# Shaping a minibinder against a CHRD domain-containing protein

The target is a CHRD domain-containing protein from an Acidobacteriota bacterium, and the sequence here may be one domain of it.

Target sequence: MMARTRQPATGTMVHGLAVWGVLGLFVGTPHAQDEEQFRGRLSVLPVDFATAPTMSGSGEAHATFADSMLVVTGRFEGLSSRATVAHLHRAPPARRGPVAFTLEVTSGISGTVGGTFELNPAETRTLRESGYYVQIHTETNDAGEIRGWLMPR

Starting minibinder, 65 residues: DIKIALLVDGNFLVTLDDNGNIEVHDLRKASDEEKEKIIEEYDAEPVSDKEEALEYLEYTLKKLQ

Computed backbone of the complex, before any changes:
């Protein structure tokens, strides 16, 4: 059983001798997590003349990877029609590729997207090479409406 | 050869070639038909703003090494 450890990223460095008790409350127990983080902005797919009027929306996805477990979370808004399915696709940045994983998605023009997956070594390499993009499909645009690559942070 | 092409906010085509040269082409006066042909020709990936474009460019530049 693989337990995913999720802790807030360390954000604030305290240096000096100001207040010892405050330092010991939160920063005094830093969570040194071997957790990799990724972020992707979701933008409309390439438009052609026929599809341009029907495509809209934006979103943001985040992912964390630790202990072979990838956790994807995200939000979207402003779609042209209800989201129907969402995926992680495998391809280098700015290339198209096959479905790799199916994500859960809110059935609506706005909502959330996400999923949790155990990755094998090849999938882990793909993730670290920014080889996954999130794509949301809609009723009107069943081949996809918005997408974005998960890029290391 | 072009390593990556990005269409930023539907208005700017940004390209990065094998030598690490970055070019920016202003498309604000192009028609939708002209933009469509450019997107197809370059296989350009739409991105929402310059911050997103920089993320893709940084990744691609790192891989040129």
């Amino acid at each position: 059983m693989m337990a995913r450890t999720r802790q807030p990223a360390t954000g604030t460095m305290v240096h000096g001798l100001a207040v010892w008790g405050v330092l010991g409350l939160f920063v005094g127990t830093p969570h040194a997590q071997d957790e990799e983080q990724f972020r992707g902005r979701l933008s409309v797919l390439p438009v052609d003349f026929a599809t341009a009027p029907t495509m809209s929306g934006s979103g943001e996805a985040h992912a964390t990877f630790a202990d072979s477990m990838l956790v994807v979370t995200g939000r979207f808004e402003g779609l042209s029609s209800r989201a129907t399915v969402a995926h992680l696709h495998r391809a280098p940045p700015a290339r198209r590729g096959p479905v790799a994983f199916t994500l859960e998605v809110t059935s609506g023009i706005s909502g959330t997207v996400g999923g949790t997956f155990e990755l094998n070594p090849a999938e882990t390499r793909t993730l670290r090479e920014s080889g996954y993009y999130v794509q949301i499909h809609t009723e009107t645009n069943d081949a996809g409406e918005i997408r974005g690559w998960l890029m290391p942070r | 050869d072009i390593k990556i092409a990005l269409l930023v906010d539907g208005n700017f085509l940004v390209t990065l070639d094998d030598n690490g040269n970055i070019e920016v082409h202003d498309l604000r006066k192009a028609s939708d038909e002209e933009k469509e042909k450019i997107i197809e020709e370059y296989d350009a990936e739409p991105v929402s703003d310059k911050e997103e474009a920089l993320e893709y460019l940084e990744y691609t530049l790192k891989k040129l090494q």

The target's site spans a strand and loop from R41 to F49, helical A52, the loop from P93 to R96, E129 and S130, and a strand and loop from R147 to P152.

Every structure and effect here is predicted, and none rests on a binding measurement. Each round makes replacements in the template, the best design so far, and is compared with it.

## The binder's helices and first strand

What comes of A to E at position 5, E to H at position 36 and E to Q at position 52? Together they are expected to enhance affinity, and the variant becomes the template. The starting design has no reliable placement on the target. Now H36 in the binder's first helix packs against target F49, Q52 in its second helix hydrogen-bonds to the backbone of target R41, and E5 in its first strand grazes target R95. No single replacement can take the credit.

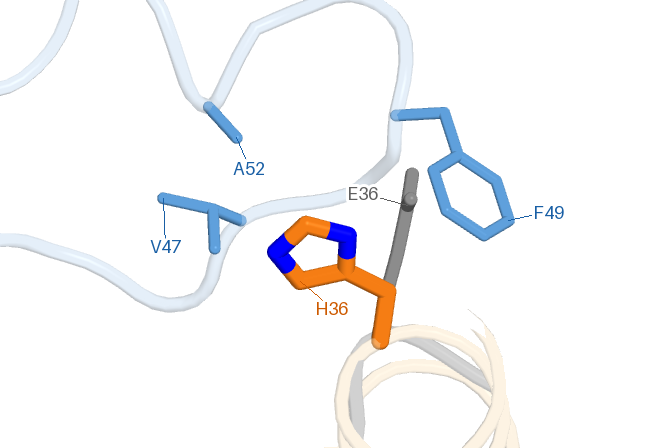
E to H at position 36 near target V47, F49 and A52, with the old binder laid onto the new pose (old side chain gray, new orange, target residues blue). The close-ups each come from a single predicted structure, whose polar contacts are dashed; the text follows the consensus of the predictions, so the two can differ.

How does E to D at position 40 fare? Predicted affinity is about the same, so the template stays. Binder E40 rests against target D48, bringing two negative charges close. The shorter aspartate makes no lasting contact, so lost packing may offset relieved repulsion.

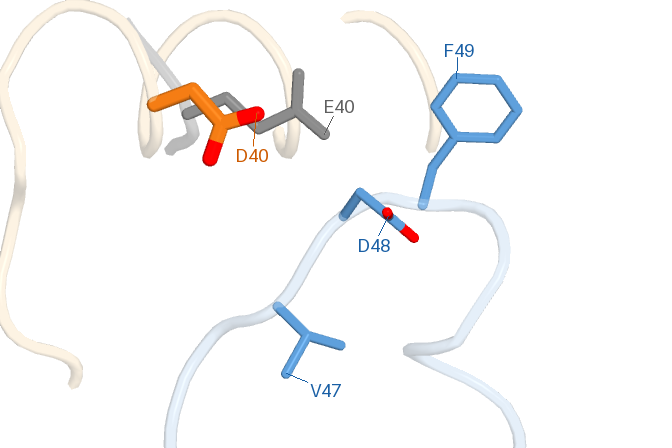
E to D at position 40, with target V47, D48 and F49.

## The connecting loop and its neighbors

What does E to F at position 45 do? It is expected to reduce affinity. E45, in the loop between the binder's helices, lies against target A94 and W149 and forms a salt bridge with target R147. With phenylalanine the binder cannot be placed reliably, perhaps because a rigid ring fits this space poorly.

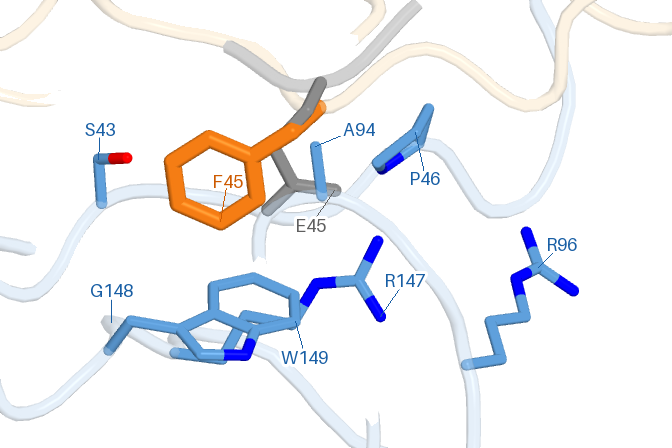
E to F at position 45, with target A94, R147 and W149.

What about D to W at position 49, Q to D at position 52 and E to V at position 55? This set is expected to reduce affinity greatly, and it leaves the pose uncertain. In the template, binder D49 forms a salt bridge with target R41, binder Q52 bonds to that arginine's backbone, and binder E55 leans on target M151. Disturbing any of these could contribute.

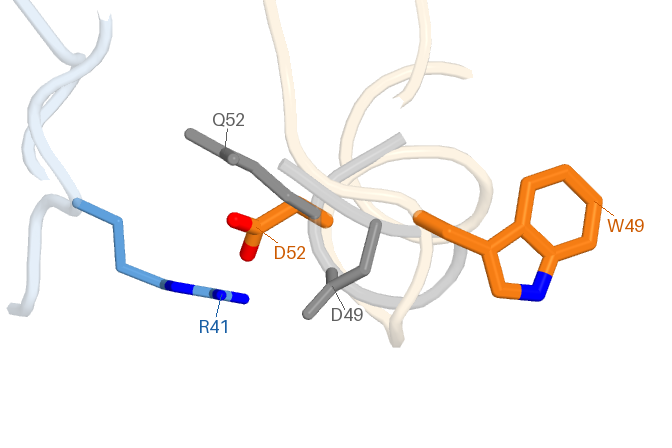
D to W at position 49 and Q to D at position 52 near target R41, with the variant laid onto the earlier pose.

Where do E to D at position 5, L to M at position 6 and Y to F at position 56 lead? They are expected to reduce affinity sharply, and no dependable pose emerges. Binder E5 and L6 only brush target R95 and A94, whereas binder Y56 sits against target P93, W149 and M151 and hydrogen-bonds to the W149 backbone. Phenylalanine's missing hydroxyl is a plausible cause, though it is not tested alone.

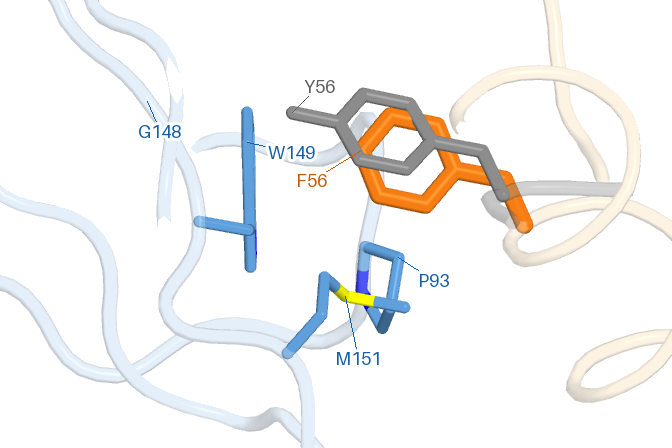
Y to F at position 56, with target P93, W149 and M151.

What follows from K to L at position 3, E to F at position 45 and Y to L at position 59? A large reduction in affinity is expected, and the placement is unresolved. In the template, the backbone of binder K3 bonds to target R95, while binder Y59 touches target P93, E129, S130 and M151. The loss exceeds that from F45 alone, suggesting that at least one of the other replacements adds to it.

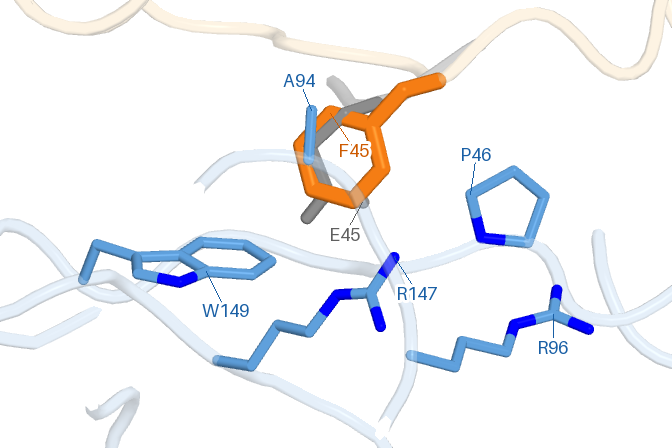
E to F at position 45, with target P46, A94, R96, R147 and W149.

What is the effect of A to I at position 44? On this template it is expected to reduce affinity. Binder A44 only skims target P46, yet with isoleucine the pose becomes uncertain. So faint a contact does not explain the loss.

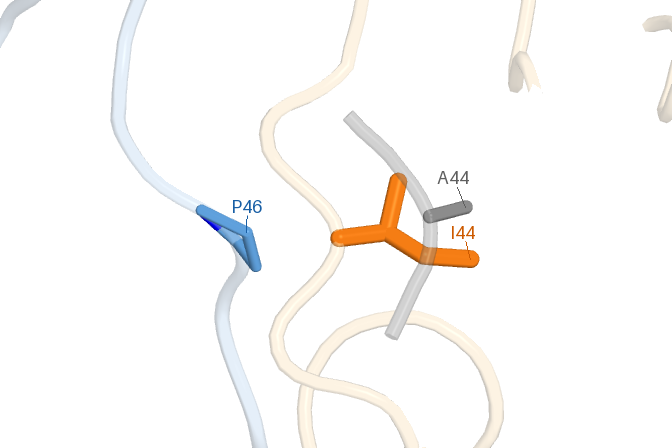
A to I at position 44 beside target P46, with the variant laid onto the earlier pose.

## The second helix and other contact points

How does Y to V at position 59 turn out? It is expected to enhance affinity greatly, and V59 enters the template. The tyrosine packs against target P93, E129, S130 and M151 and bonds to the E129 backbone, while valine keeps only P93 and S130. Elsewhere, binder P46 gains packing with target V44, and binder Q52 with target R41. The smaller side chain may let the whole binder seat better.

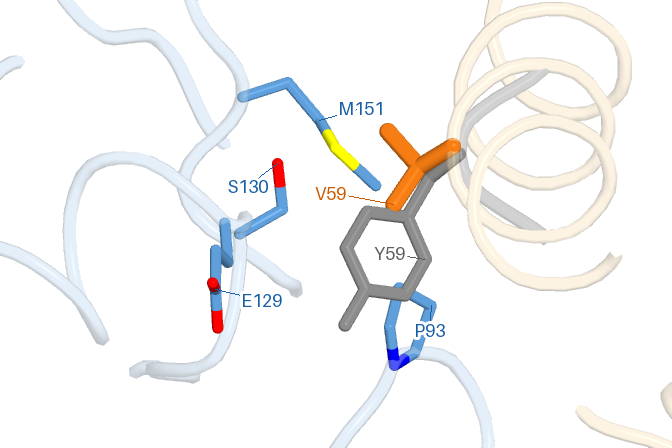
Y to V at position 59 near target P93, E129, S130 and M151, with the old binder laid onto the new pose.

What happens with E to Y at position 40, P to I at position 46 and K to Q at position 63? The trio is expected to enhance affinity and is carried forward. Binder Y40 removes a negative charge beside target D48 and spreads over target V47, D48, F49 and A52. Binder Q63 bonds to the backbone of target E129, a residue the lysine only grazes. Binder I46 packs against target V44 alone, where proline also reaches target S43, L45 and P46. Binder D43 and V59 pick up target P46 and M151, respectively. Each replacement's share of the gain is unknown.

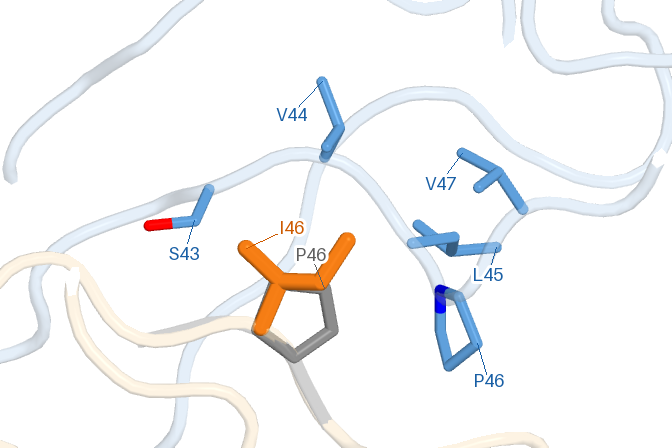
P to I at binder position 46, with target S43 through V47.

What results from L to F at position 6, D to S at position 49 and E to R at position 55? They are expected to reduce affinity steeply, with no trustworthy pose. Binder L6 has little contact to lose, but serine cannot keep the salt bridge from binder D49 to target R41, and arginine reverses the charge beside target M151. A less acidic surface may suit this arginine-rich site poorly.

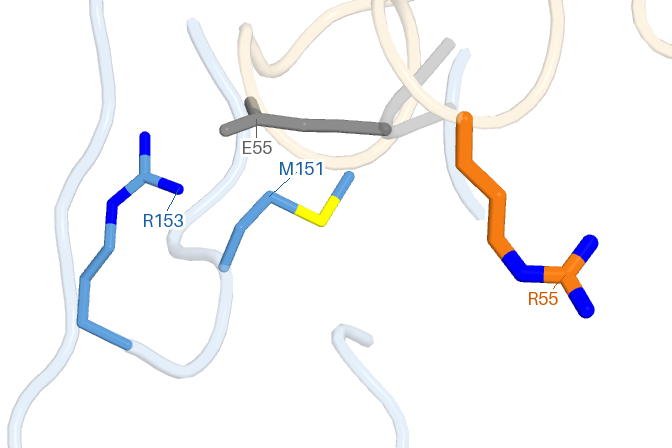
E to R at position 55 near target M151 and R153, with the variant laid onto the earlier pose.

## Around target P46, A94 and W149

What does E to M at position 45 bring? Methionine is expected to enhance affinity, and it joins the template. It preserves the packing against target A94 and W149 while giving up the salt bridge to target R147, so a flexible nonpolar chain seems to suit this spot. Binder E5 gains a salt bridge to target R95, and binder E33 and H36 gain packing with target F49 and A52, respectively. Binder Y40 loses target F49, binder D43 loses target P46, and binder E51 loses a salt bridge to target R41.

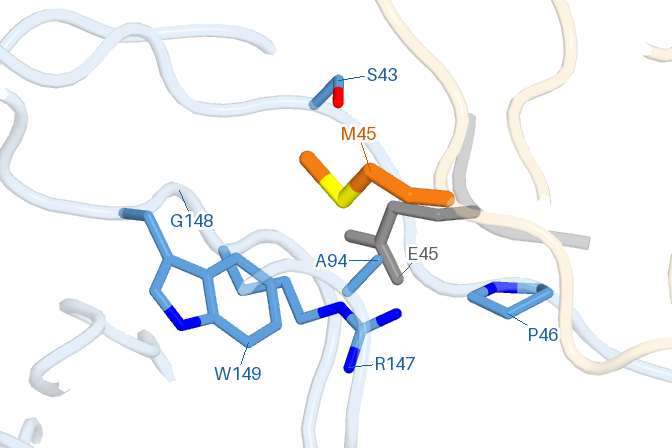
E to M at position 45, with target A94, R147 and W149.

How do D to I at position 32, A to I at position 44 and L to I at position 61 fare? The combination is expected to reduce affinity. Binder position 32 loses its light touch on target F49, and neighboring E33 stops packing against that ring, which may account for the decline. Binder position 44 still skims target P46, and position 61 has no lasting contact either way.

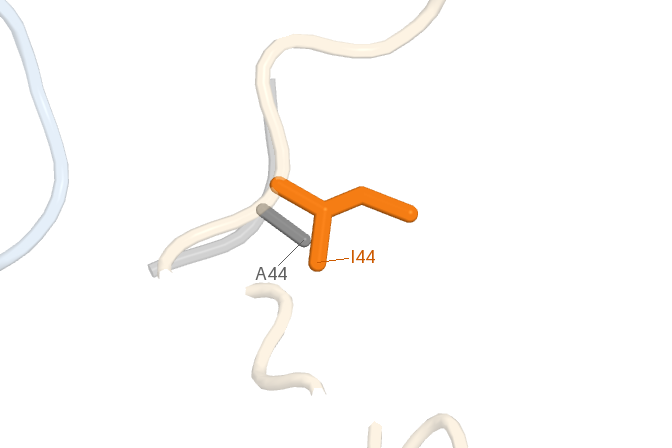
A to I at position 44, with no target residue close enough to draw.

And K to R at position 3, D to I at position 43 and E to K at position 55? These are expected to reduce affinity greatly, leaving no reliable placement. Isoleucine cannot reproduce the salt bridge from binder D43 to target R96, and lysine makes the binder positive beside target M151. Binder K3 bonds to target R95 through its backbone, as arginine could too, so the lost acids are the likelier causes.

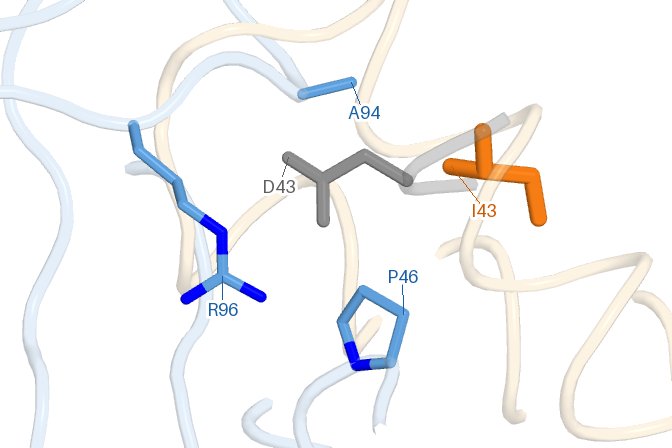
D to I at position 43 near target P46, A94 and R96, with the variant laid onto the earlier pose.

What comes of M to W at position 45? A large reduction in affinity is expected. Tryptophan meets target P46 in place of A94 and W149. Binder I4 loses target P93, binder H36 loses target A52, and binder I46 loses the backbone hydrogen bond it makes to target S43 in the current template. The bulky ring probably shifts the interface, at a cost that a new salt bridge from binder E55 to target R153 does not repay.

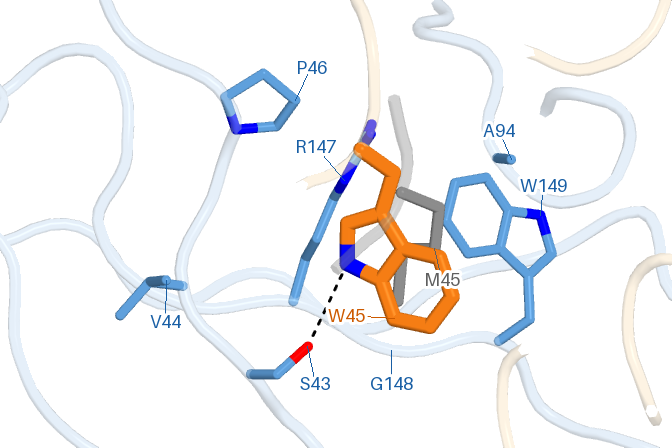
M to W at position 45, with target S43, P46, A94 and W149.

How about M to I at position 45? It is expected to reduce affinity sharply. Isoleucine still lies against target A94 and W149, although binder I4 loses its packing with target P93. The contacts hardly explain so large a loss, but a branched side chain may adapt less well than methionine.

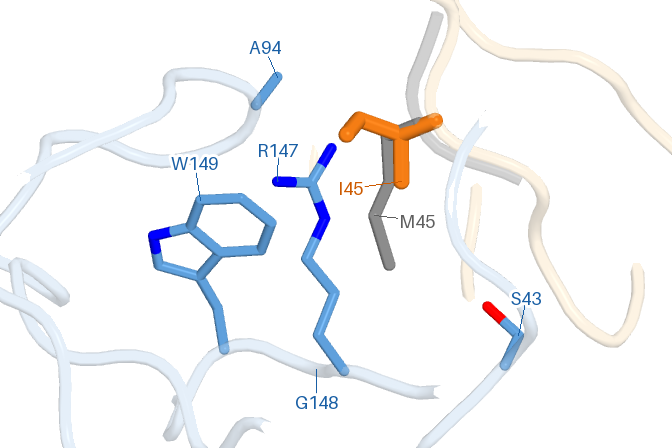
M to I at position 45, with target A94, R147 and W149.

Where do E to F at position 5, D to G at position 32 and I to L at position 46 lead? Together they are expected to reduce affinity greatly, and the pose is uncertain. Phenylalanine cannot keep the salt bridge from binder E5 to target R95, glycine may loosen the binder's first helix near target F49, and leucine reshapes the side chain resting on target V44. These effects cannot be separated.

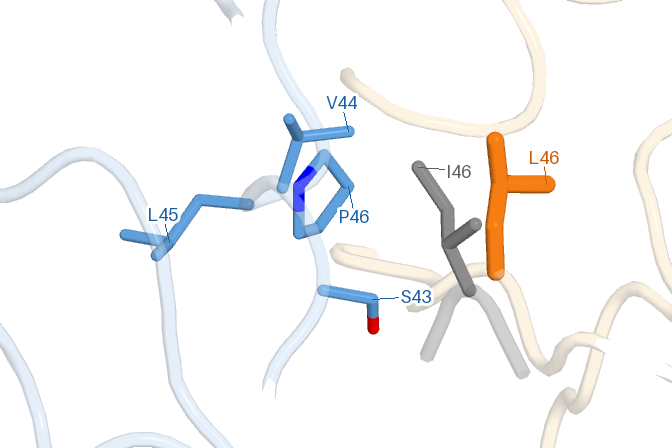
I to L at position 46 near target S43 through P46, with the variant laid onto the earlier pose.

What does A to I at position 44 do alone on the present template? It is expected to leave affinity essentially unchanged and is not adopted. Either side chain just brushes target P46, though the variant loses the bonds from binder I2 and E5 to target R95. Given the earlier loss with this replacement, its effect appears to depend on the surrounding design.

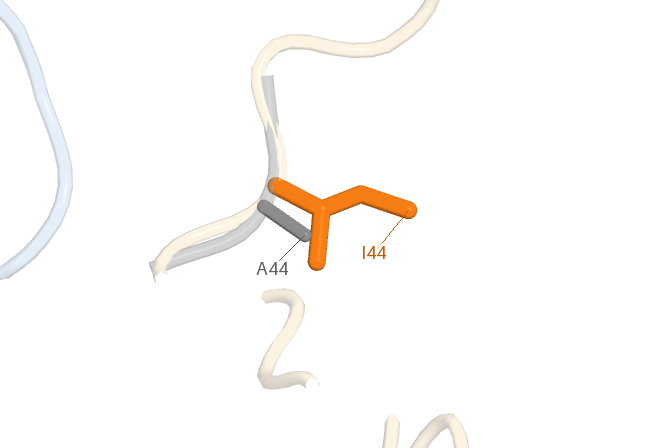
A to I at position 44, with no target residue near enough to show.

What happens with E to K at position 55, Y to A at position 56 and Q to K at position 63? The set is expected to reduce affinity steeply, and the binder has no dependable placement. Alanine removes the ring and hydroxyl with which binder Y56 engages target P93, W149 and M151. The lysines replace residues that pack against target M151 and bond to target E129, so the cause may be shared.

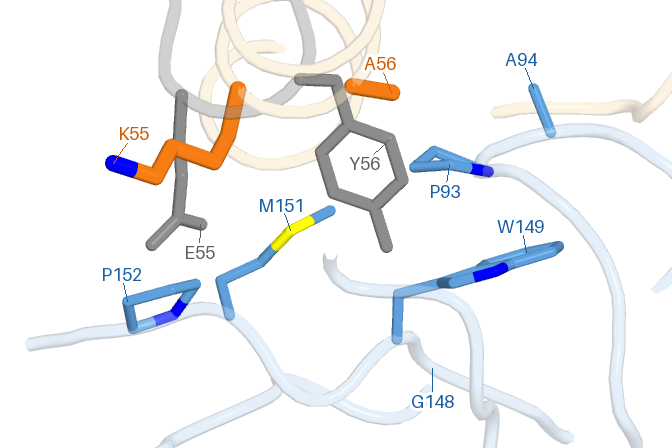
Y to A at position 56 and E to K at position 55, with target P93, W149 and M151.

## The whole interface

The best design is the template formed by E to M at position 45, which also carries the replacements E5, H36, Y40, I46, Q52, V59 and Q63. Its interface is confidently modelled, and its predicted affinity is far above that of the start.

Final sequence: DIKIELLVDGNFLVTLDDNGNIEVHDLRKASDEEKHKIIYEYDAMIVSDKEQALEYLEVTLKQLQ

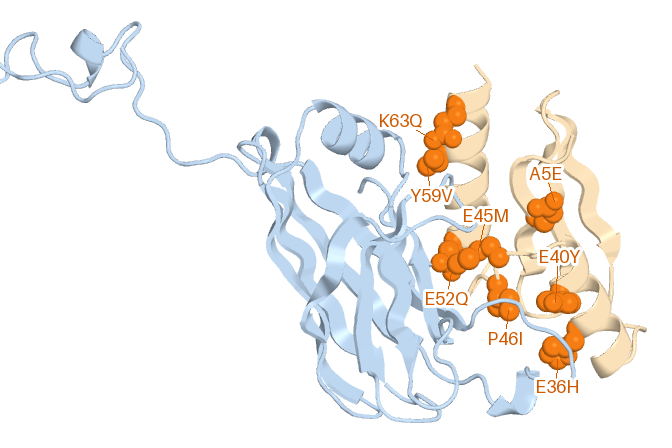
The final complex, with the target pale blue, the binder pale orange and side chains that differ from the start as orange spheres.

Single replacements give the clearest lessons. The predictions favor flexible, unbranched methionine at binder position 45, against target A94 and W149, and disfavor aromatic rings or isoleucine there. At binder position 59, near target M151, they favor compact valine over tyrosine.

Other preferences rest on modelled contacts and grouped replacements, so they are less certain. The favored binder sets Y56 against target P93, W149 and M151, H36 against target F49 and A52, Y40 against target V47 and D48, and I46 against target V44. Its neutral, polar Q52 and Q63 meet target R41 and E129, while its backbone bonds to target R95 and S43. Its acidic E5, D43 and D49 pair with target R95, R96 and R41, respectively. The predictions favor keeping those acids, retaining both the ring and the hydroxyl of binder Y56, and avoiding a positive charge at binder position 55.